# Side-chain swaps in a minibinder against an actinomycete enzyme

The target was a catechol 2,3-dioxygenase-like lactoylglutathione lyase family enzyme from Actinomycetes.

Target sequence: MLNTISITSLYVLDQDEALDFYVGKLGFAVQTDQQFGPMRFLTVALPTDPGHAVLLERPAPPSVSAEIADTVRDLVTKGAGGGNLFFTTDDAHKTHAALKEKGIDLPEEPVVQPYGIDFGFRDPFGNSIRVAQMTPPPTS

Starting minibinder: SKEELRRLIEEIIEIVKDEDPDIAEVLESMLEGLEGNNLEKFEEALMVVLHHYENRKRRRRRR

Predicted structure:
Amino acid sequence: MLNTISITSLYVLDQDEALDFYVGKLGFAVQTDQQFGPMRFLTVALPTDPGHAVLLERPAPPSVSAEIADTVRDLVTKGAGGGNLFFTTDDAHKTHAALKEKGIDLPEEPVVQPYGIDFGFRDPFGNSIRVAQMTPPPTS
Amino acid sequence: SKEELRRLIEEIIEIVKDEDPDIAEVLESMLEGLEGNNLEKFEEALMVVLHHYENRKRRRRRR
Repeated sequence: MLNTISITSLYVLDQDEALDFYVGKLGFAVQTDQQFGPMRFLTVALPTDPGHAVLLERPAPPSVSAEIADTVRDLVTKGAGGGNLFFTTDDAHKTHAALKEKGIDLPEEPVVQPYGIDFGFRDPFGNSIRVAQMTPPPTS
Repeated sequence: SKEELRRLIEEIIEIVKDEDPDIAEVLESMLEGLEGNNLEKFEEALMVVLHHYENRKRRRRRR
């Protein structure tokens, strides 16, 4: 049987800008950052979930062929590149305030839902992020 | 071992370079860096590159 999701990929338009956002603001840590010719292999993970890496890759060779790279890049900027990250948090209001202090544009306030309290925003490239305090809270 | 991995990558490059020269370029660069990299992290990167190659093969066969 399957054990875990080890890598989830996410299109980013600039890998340094992605690190400023995911590491500098969202609290990820770099796991691998290696240059292999034209490819920068860049993975990050939350310190609390190191077994699930997020691969931050440009829509460019080798991930996509040169012929379709511009089309994929355009779709990402329009929020249609398929990038979606859902996070849980112990405290949606505290997390919202902390992210706001780090300079993230937060169009939503935390809102009570049937499943808990959540809010959404976008990364600098158009990928969608939702943060939720689930009811009941996760066990420690 | 790194020796066995080098030989396998060299064989893969010969298969890939006619169809996908950009992927072959990445694999060649990975091979040059094999000695200086942590093996586990290197193999993870290799798995991703070969996955991209397989996806291109699938798309070509659908047409």

Every structure, and the effect of every swap, was predicted by computation rather than measured.

## Helices 2 and 3 along the target's strands

The first mutant, Ala45→Leu/Val48→Asn, altered binder helix 3, where Ala45 lay against target Phe36 and Phe41, and Val48 against target Phe41 and Leu55. Predicted affinity decreased sharply, and the starting design remained the incumbent. No reliable pose emerged, but leucine may have crowded the rings, and asparagine probably suited its hydrophobic surroundings poorly.

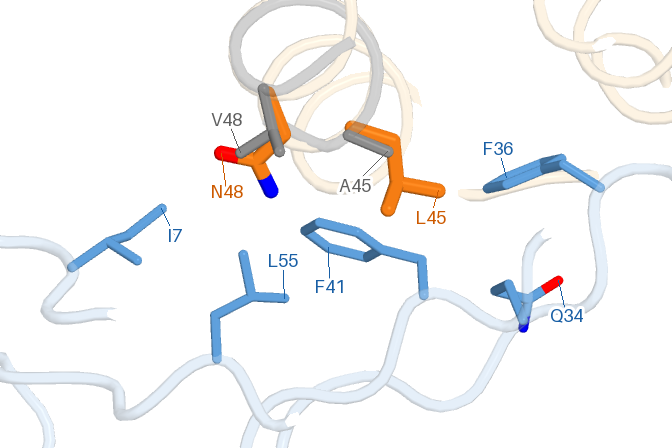
Ala45→Leu/Val48→Asn laid onto the earlier pose near target Phe36, Phe41 and Leu55, with old side chains gray, new ones orange and target residues blue. Dashes in these pictures mark polar contacts in a single prediction; some don't hold up in repeat predictions, and the text doesn't count them.

In Glu25→Asp/Lys41→Arg/Glu44→Leu, Glu25 of helix 2 had touched target Pro38. On helix 3, Lys41 had met target Thr32 and hydrogen-bonded to the Gln31 backbone, while Glu44 had rested on target Ile7. This mutant underperformed in silico. Its placement was too uncertain for contacts to explain why.

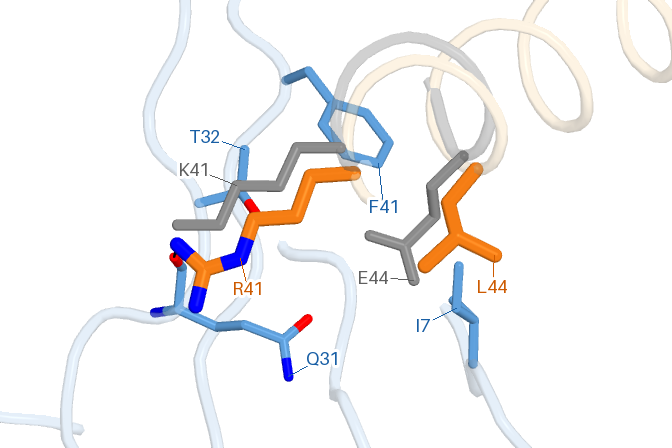
Lys41→Arg/Glu44→Leu beside target Ile7, Gln31 and Thr32.

Ile23→Ala/Lys41→Ala/Arg56→Leu replaced that lysine again, along with Ile23, which grazed target Pro62, and Arg56, which hydrogen-bonded to the same proline's backbone and touched target Ser65. Predicted affinity decreased. Binder Glu44 gained target Phe41, but Ala23 had no stable partner, and Ala41 and Leu56 made only glancing contacts. Losing both backbone hydrogen bonds may have contributed.

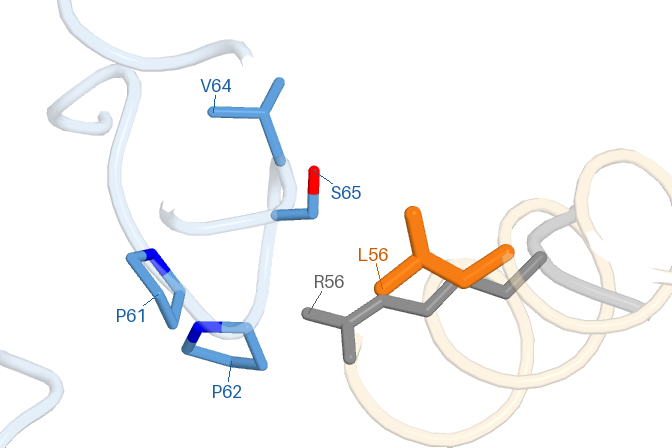
Arg56→Leu near target Pro62 and Ser65.

Next came Asn37→Gln/Lys41→Met/His52→Asn. Asn37, in the loop between the helices, had brushed target Gln34 and Phe36, and His52 of helix 3 had hydrogen-bonded to target Glu57 while touching Pro62 and Ser63. The mutant underperformed the incumbent in silico. Met41 spread over target Thr32, Gln34 and Phe36, and Gln37 changed little. The shorter Asn52 kept its packing but lost the hydrogen bond, a plausible cost, and binder Arg56 lost its bond too.

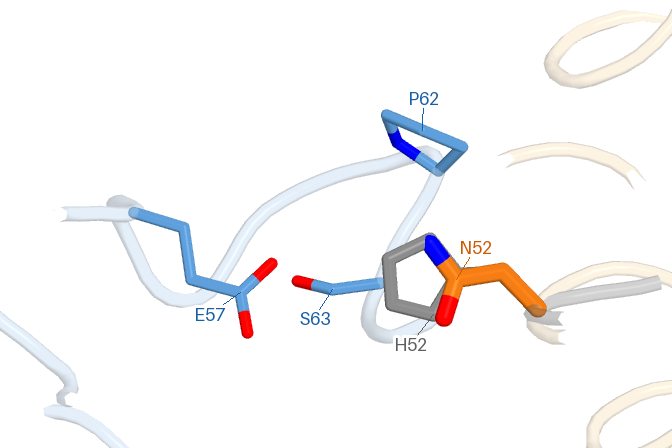
His52→Asn with target Glu57, Pro62 and Ser63.

Ser29→Leu/Glu44→Gln changed a helix 2 serine that sat on target Phe36 and hydrogen-bonded to the Gly37 backbone, plus the glutamate on target Ile7. Predicted affinity fell steeply. There was no trustworthy pose, but leucine, bulkier and lacking a hydroxyl, probably fitted badly so near the target's main chain.

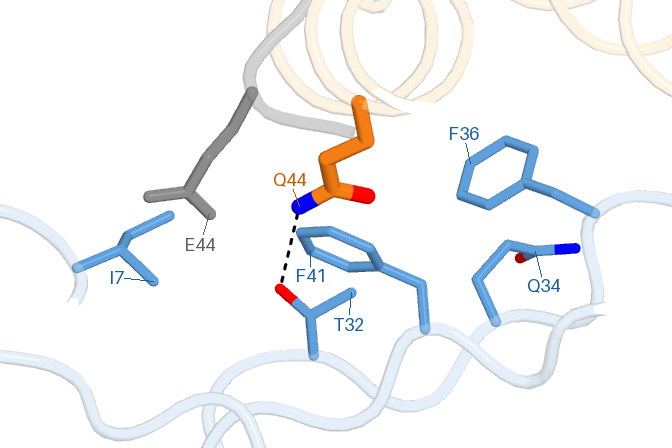
Glu44→Gln near target Ile7 and Phe41.

Glu44→Trp/Ala45→Phe/His52→Tyr put large aromatics along helix 3, where the old residues had faced target Ile7, the two phenylalanines and Glu57, respectively. The result was a decrease in predicted affinity. Crowding was a possible cause, though the complex could not be modelled with confidence.

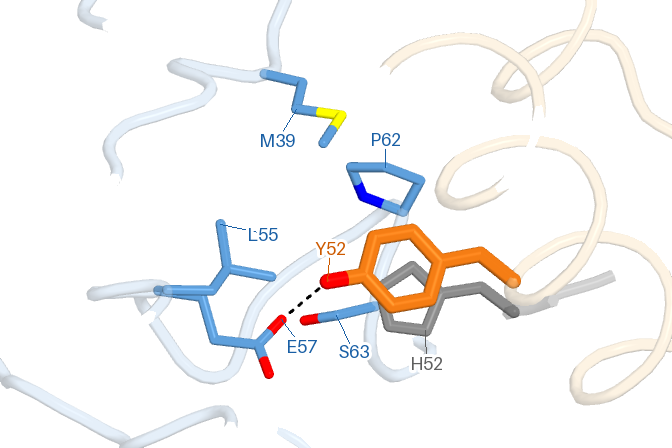
His52→Tyr among target Met39, Glu57 and Pro62.

Ser29→Thr/Asn37→Gly/Ala45→Gly altered three residues that had touched or skimmed target Phe36. It underperformed badly in silico and found no dependable pose. The glycines may have loosened the binder, or threonine's extra methyl may have hindered the approach to target Gly37.

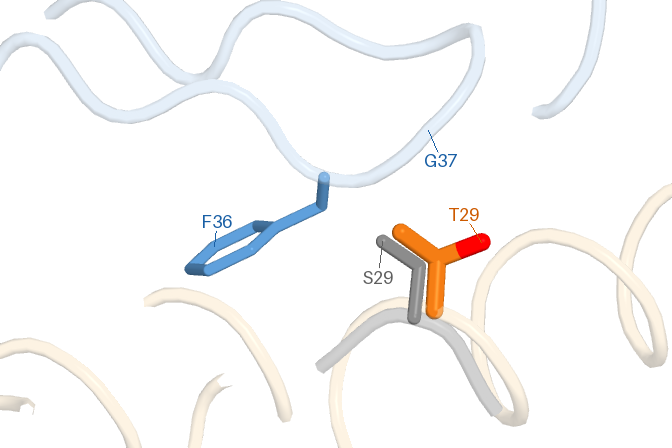
Ser29→Thr next to target Phe36 and Gly37.

## The target's prolines and phenylalanines

In Asp22→Leu/Arg59→Glu, Asp22 of helix 2 had leaned on target Pro61, whereas Arg59 of helix 3 had no regular partner. Predicted affinity increased, and this mutant became the incumbent. Leu22 reached target Pro38, Pro61 and Pro62, Glu59 made no lasting contact, and binder Arg56 traded its hydrogen bond for packing on target Pro62. Proline rings offer a nonpolar surface that likely suited leucine better than a carboxylate, although the swaps were not tested separately.

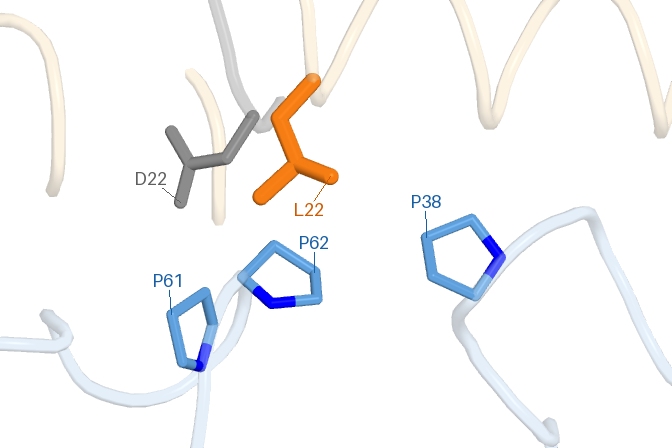
Asp22→Leu with target Pro38, Pro61 and Pro62.

On that background came Ser1→Gly/Lys41→Met/Ala45→Val. Ser1 lay outside the interface, Lys41 by now only skimmed target Gln31 and Thr32, and Ala45 still faced target Phe36 and Phe41. The mutant outperformed the incumbent in silico and replaced it. Met41 settled on target Thr32, Val45 kept both rings, and binder Phe42 picked up target Phe36. Modest additions of nonpolar bulk seemingly improved the fit, with neither helix 3 swap separable from the other.

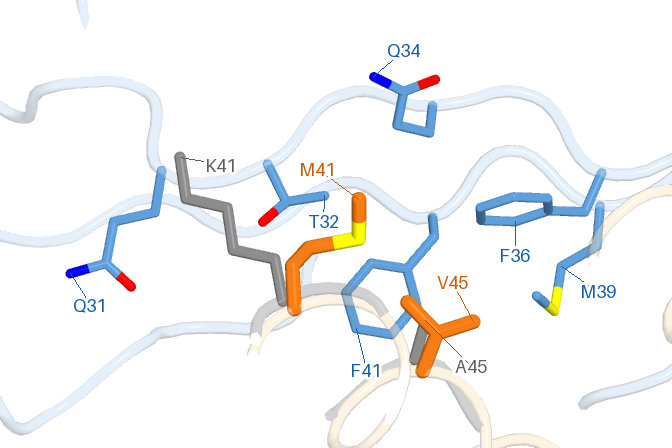
Lys41→Met/Ala45→Val facing target Thr32, Phe36 and Phe41.

Glu25→Tyr/Val26→Tyr enlarged helix 2 neighbours that both touched target Pro38, with the valine also contacting target Met39. A large decrease in predicted affinity followed. The binder could not be placed reliably; perhaps two tyrosines were too much for the space beside this target loop.

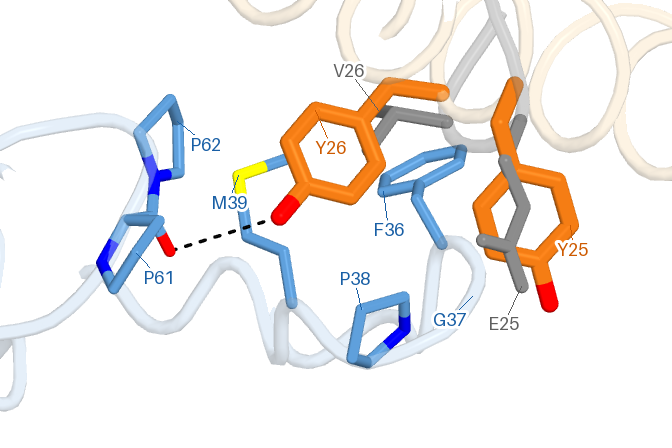
Glu25→Tyr/Val26→Tyr around target Pro38 and Met39.

Glu44→Asp/Arg56→Gln shortened the side chains resting on target Ile7 and Pro62. In silico, it underperformed. Asp44 still reached the isoleucine, and Gln56 hydrogen-bonded to the proline's backbone and touched target Ser65, so the contacts offered no clear explanation.

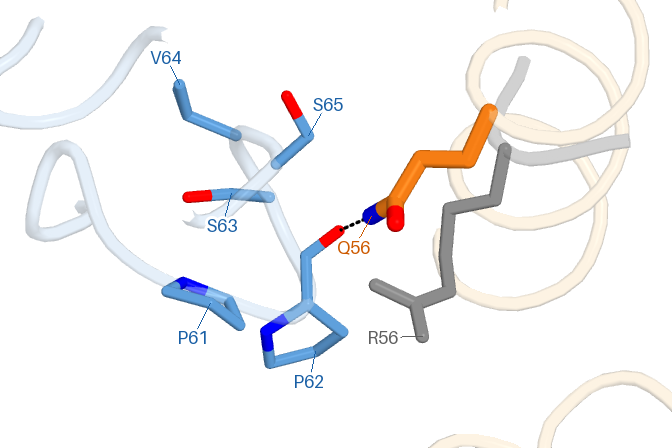
Arg56→Gln alongside target Pro62 and Ser65.

Leu22→Glu/Val45→Ile/Val49→Ser changed the leucine among the target's prolines, the valine on its phenylalanines, and Val49 of helix 3, which touched target Met39. Predicted affinity dropped greatly. Glu22 retained only target Pro61 and Ser49 scarcely reached the methionine, while Ile45 kept both rings. Elsewhere the binder gained packing on target Gly37 and Gln34, but Val48 left target Leu55 and Asn37 lost a hydrogen bond to target Gln34. Making two nonpolar contacts polar was the likeliest cost.

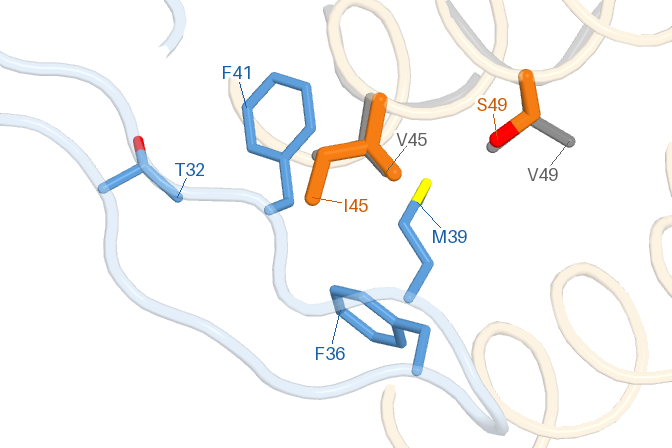
Val45→Ile/Val49→Ser opposite target Phe36, Met39 and Phe41.

## Around target Gln34 and the Pro61–Ser65 loop

In Gly33→Gln/Phe42→Met, Gly33 of helix 2 had made no consistent contact, and Phe42 of helix 3 had lain against target Phe36. Predicted affinity increased, and both swaps were carried forward. Gln33 hydrogen-bonded to target Gln34 and the Gln35 backbone and touched Phe36. Met42 stayed on that ring, while binder Asn37 gave up its bond to target Gln34. Glutamine can pack with its stem and bond through its amide, which probably helped, though the methionine may have contributed.

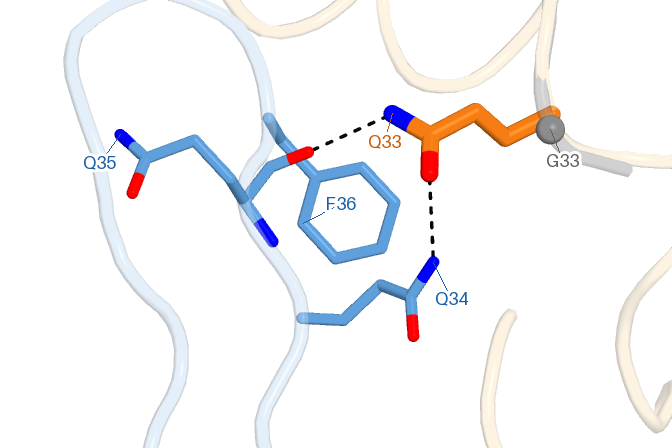
Gly33→Gln beside target Gln34, Gln35 and Phe36.

Val26→Phe/Met41→Lys enlarged the valine on target Pro38 and Met39 and restored lysine where methionine had met target Thr32. This pair underperformed the new incumbent in silico. Phe26 added target Phe36 and Pro62, and Lys41 hydrogen-bonded to target Gln34, but binder Val48 and Val49 lost target Leu55 and Met39. The larger ring may have propped helix 3 away from the strands.

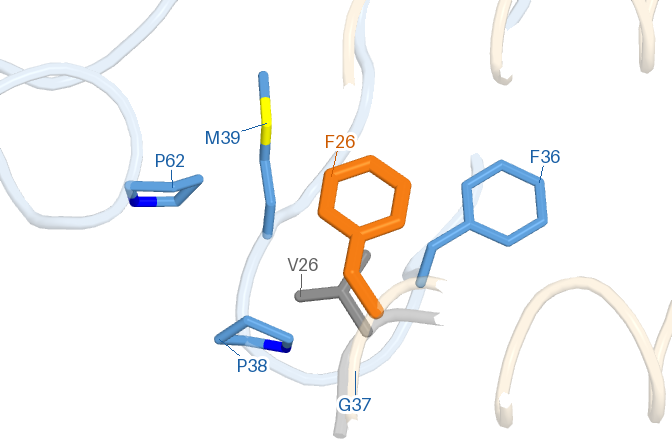
Val26→Phe amid target Phe36, Pro38, Met39 and Pro62.

Leu22→Phe/Glu44→Thr/His52→Ser replaced the leucine on the target's prolines, the glutamate on target Ile7 and the histidine bonded to target Glu57. Predicted affinity decreased by a wide margin. Phe22 kept the prolines, but Thr44 merely brushed target Ile7 and Phe41, Ser52 held only target Pro62, and binder Val48 lost target Leu55. That pattern suggested the damage lay along helix 3.

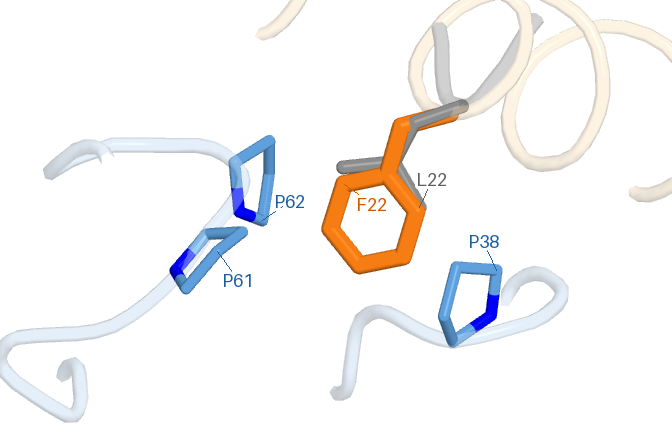
Leu22→Phe against target Pro38, Pro61 and Pro62.

Met30→Leu/Asn37→Val involved a helix 2 methionine lying on target Phe36 and the loop asparagine, now only grazing target Gln34. The mutant underperformed in silico. Both new residues kept those contacts, and binder Met41 gained target Gln34, but binder Met42 came off target Phe36. Branched leucine possibly disturbed packing that flexible methionine had allowed.

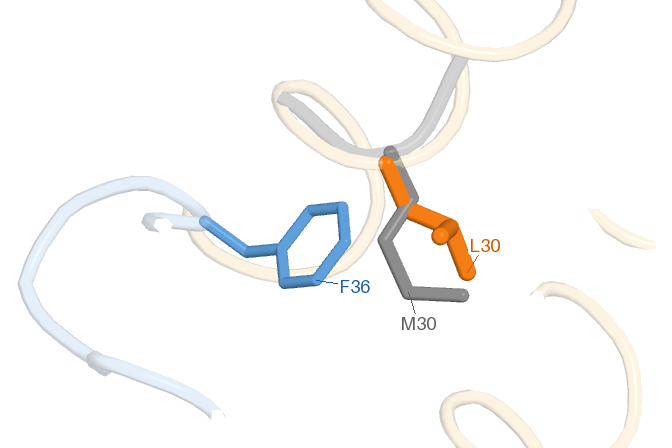
Met30→Leu with target Phe36.

Arg56→Lys/Glu59→Lys changed the far end of helix 3, where Arg56 touched target Pro62 and Glu59 had by this stage formed a hydrogen bond to target Ser65. Predicted affinity went down. Lys56 bonded to the target's Pro62 backbone and touched Val64 and Ser65, while Lys59 only skimmed target Ile68. Binder Ile23 gained target Pro62, and binder His52 exchanged that proline for a bond to the target's Ser63 backbone. Binder Leu22 lost target Pro38 and Pro62, which, with the missing serine bond, may have outweighed the gains.

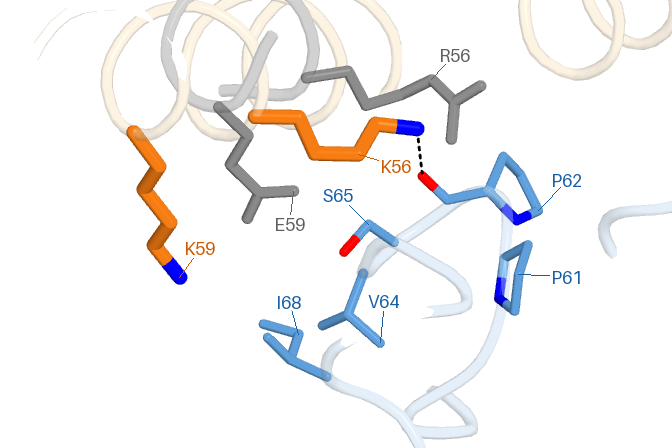
Arg56→Lys/Glu59→Lys near target Pro62, Ser65 and Ile68.

Met30→Lys/Arg63→Ser swapped the methionine on target Phe36 and the terminal arginine, which had lightly touched target Glu67. It underperformed severely in silico. No credible pose resulted, but putting a charge against the phenylalanine seemed a likelier cause than trimming the tail.

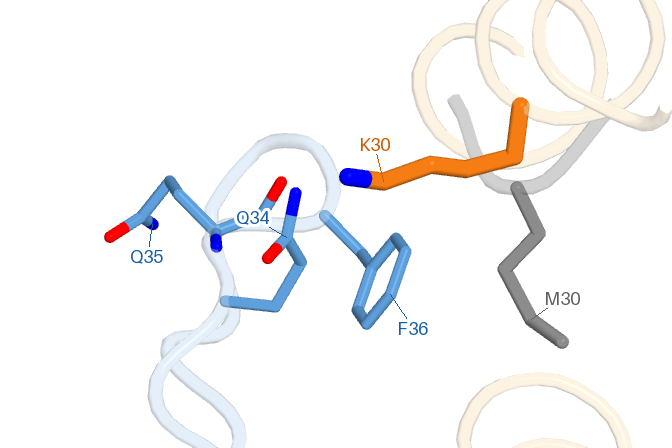
Met30→Lys laid onto the earlier pose, by target Gln34, Gln35 and Phe36.

## The whole interface

The best design carried Ser1→Gly/Asp22→Leu/Gly33→Gln/Lys41→Met/Phe42→Met/Ala45→Val/Arg59→Glu. It far outperformed the starting minibinder in silico, and its interface was confidently predicted.

Final sequence: GKEELRRLIEEIIEIVKDEDPLIAEVLESMLEQLEGNNLEMMEEVLMVVLHHYENRKRERRRR

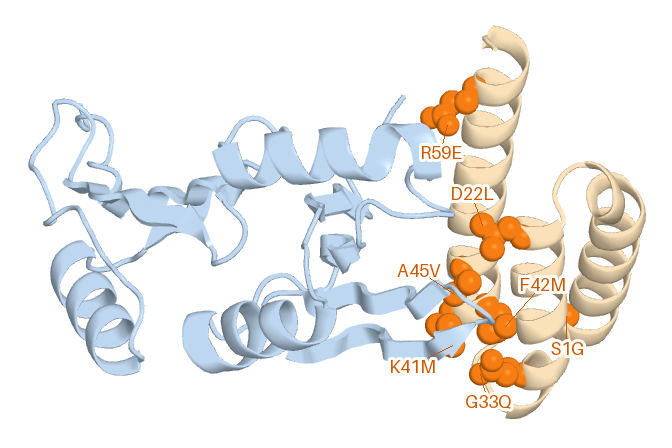
The final complex, with the target pale blue, the binder pale orange and side chains that differ from the start as orange spheres.

The predictions favored moderately sized nonpolar side chains over the target's strands: binder Met30, Met42 and Val45 around target Phe36, Val48 on target Phe41 and Leu55, Val26 and Val49 on target Met39, and Met41 on target Thr32. Against the target's prolines, they preferred leucine to an acid at binder position 22.

Around this packing, the favored design placed hydrogen bonds from binder Ser29 to the target's Gly37 backbone, Gln33 to target Gln34 and the Gln35 backbone, His52 to target Glu57, and Glu59 to target Ser65.

The predictions disfavored mutants with aromatics at binder position 26, larger residues at 29, lysine at 30, polar residues at 48 or 49, or replacements for Glu44, His52 or Arg56. At position 45, glycine and anything larger than valine appeared only in mutants with lower predicted affinity. Because swaps always came in groups, each of these single-position preferences remained an inference.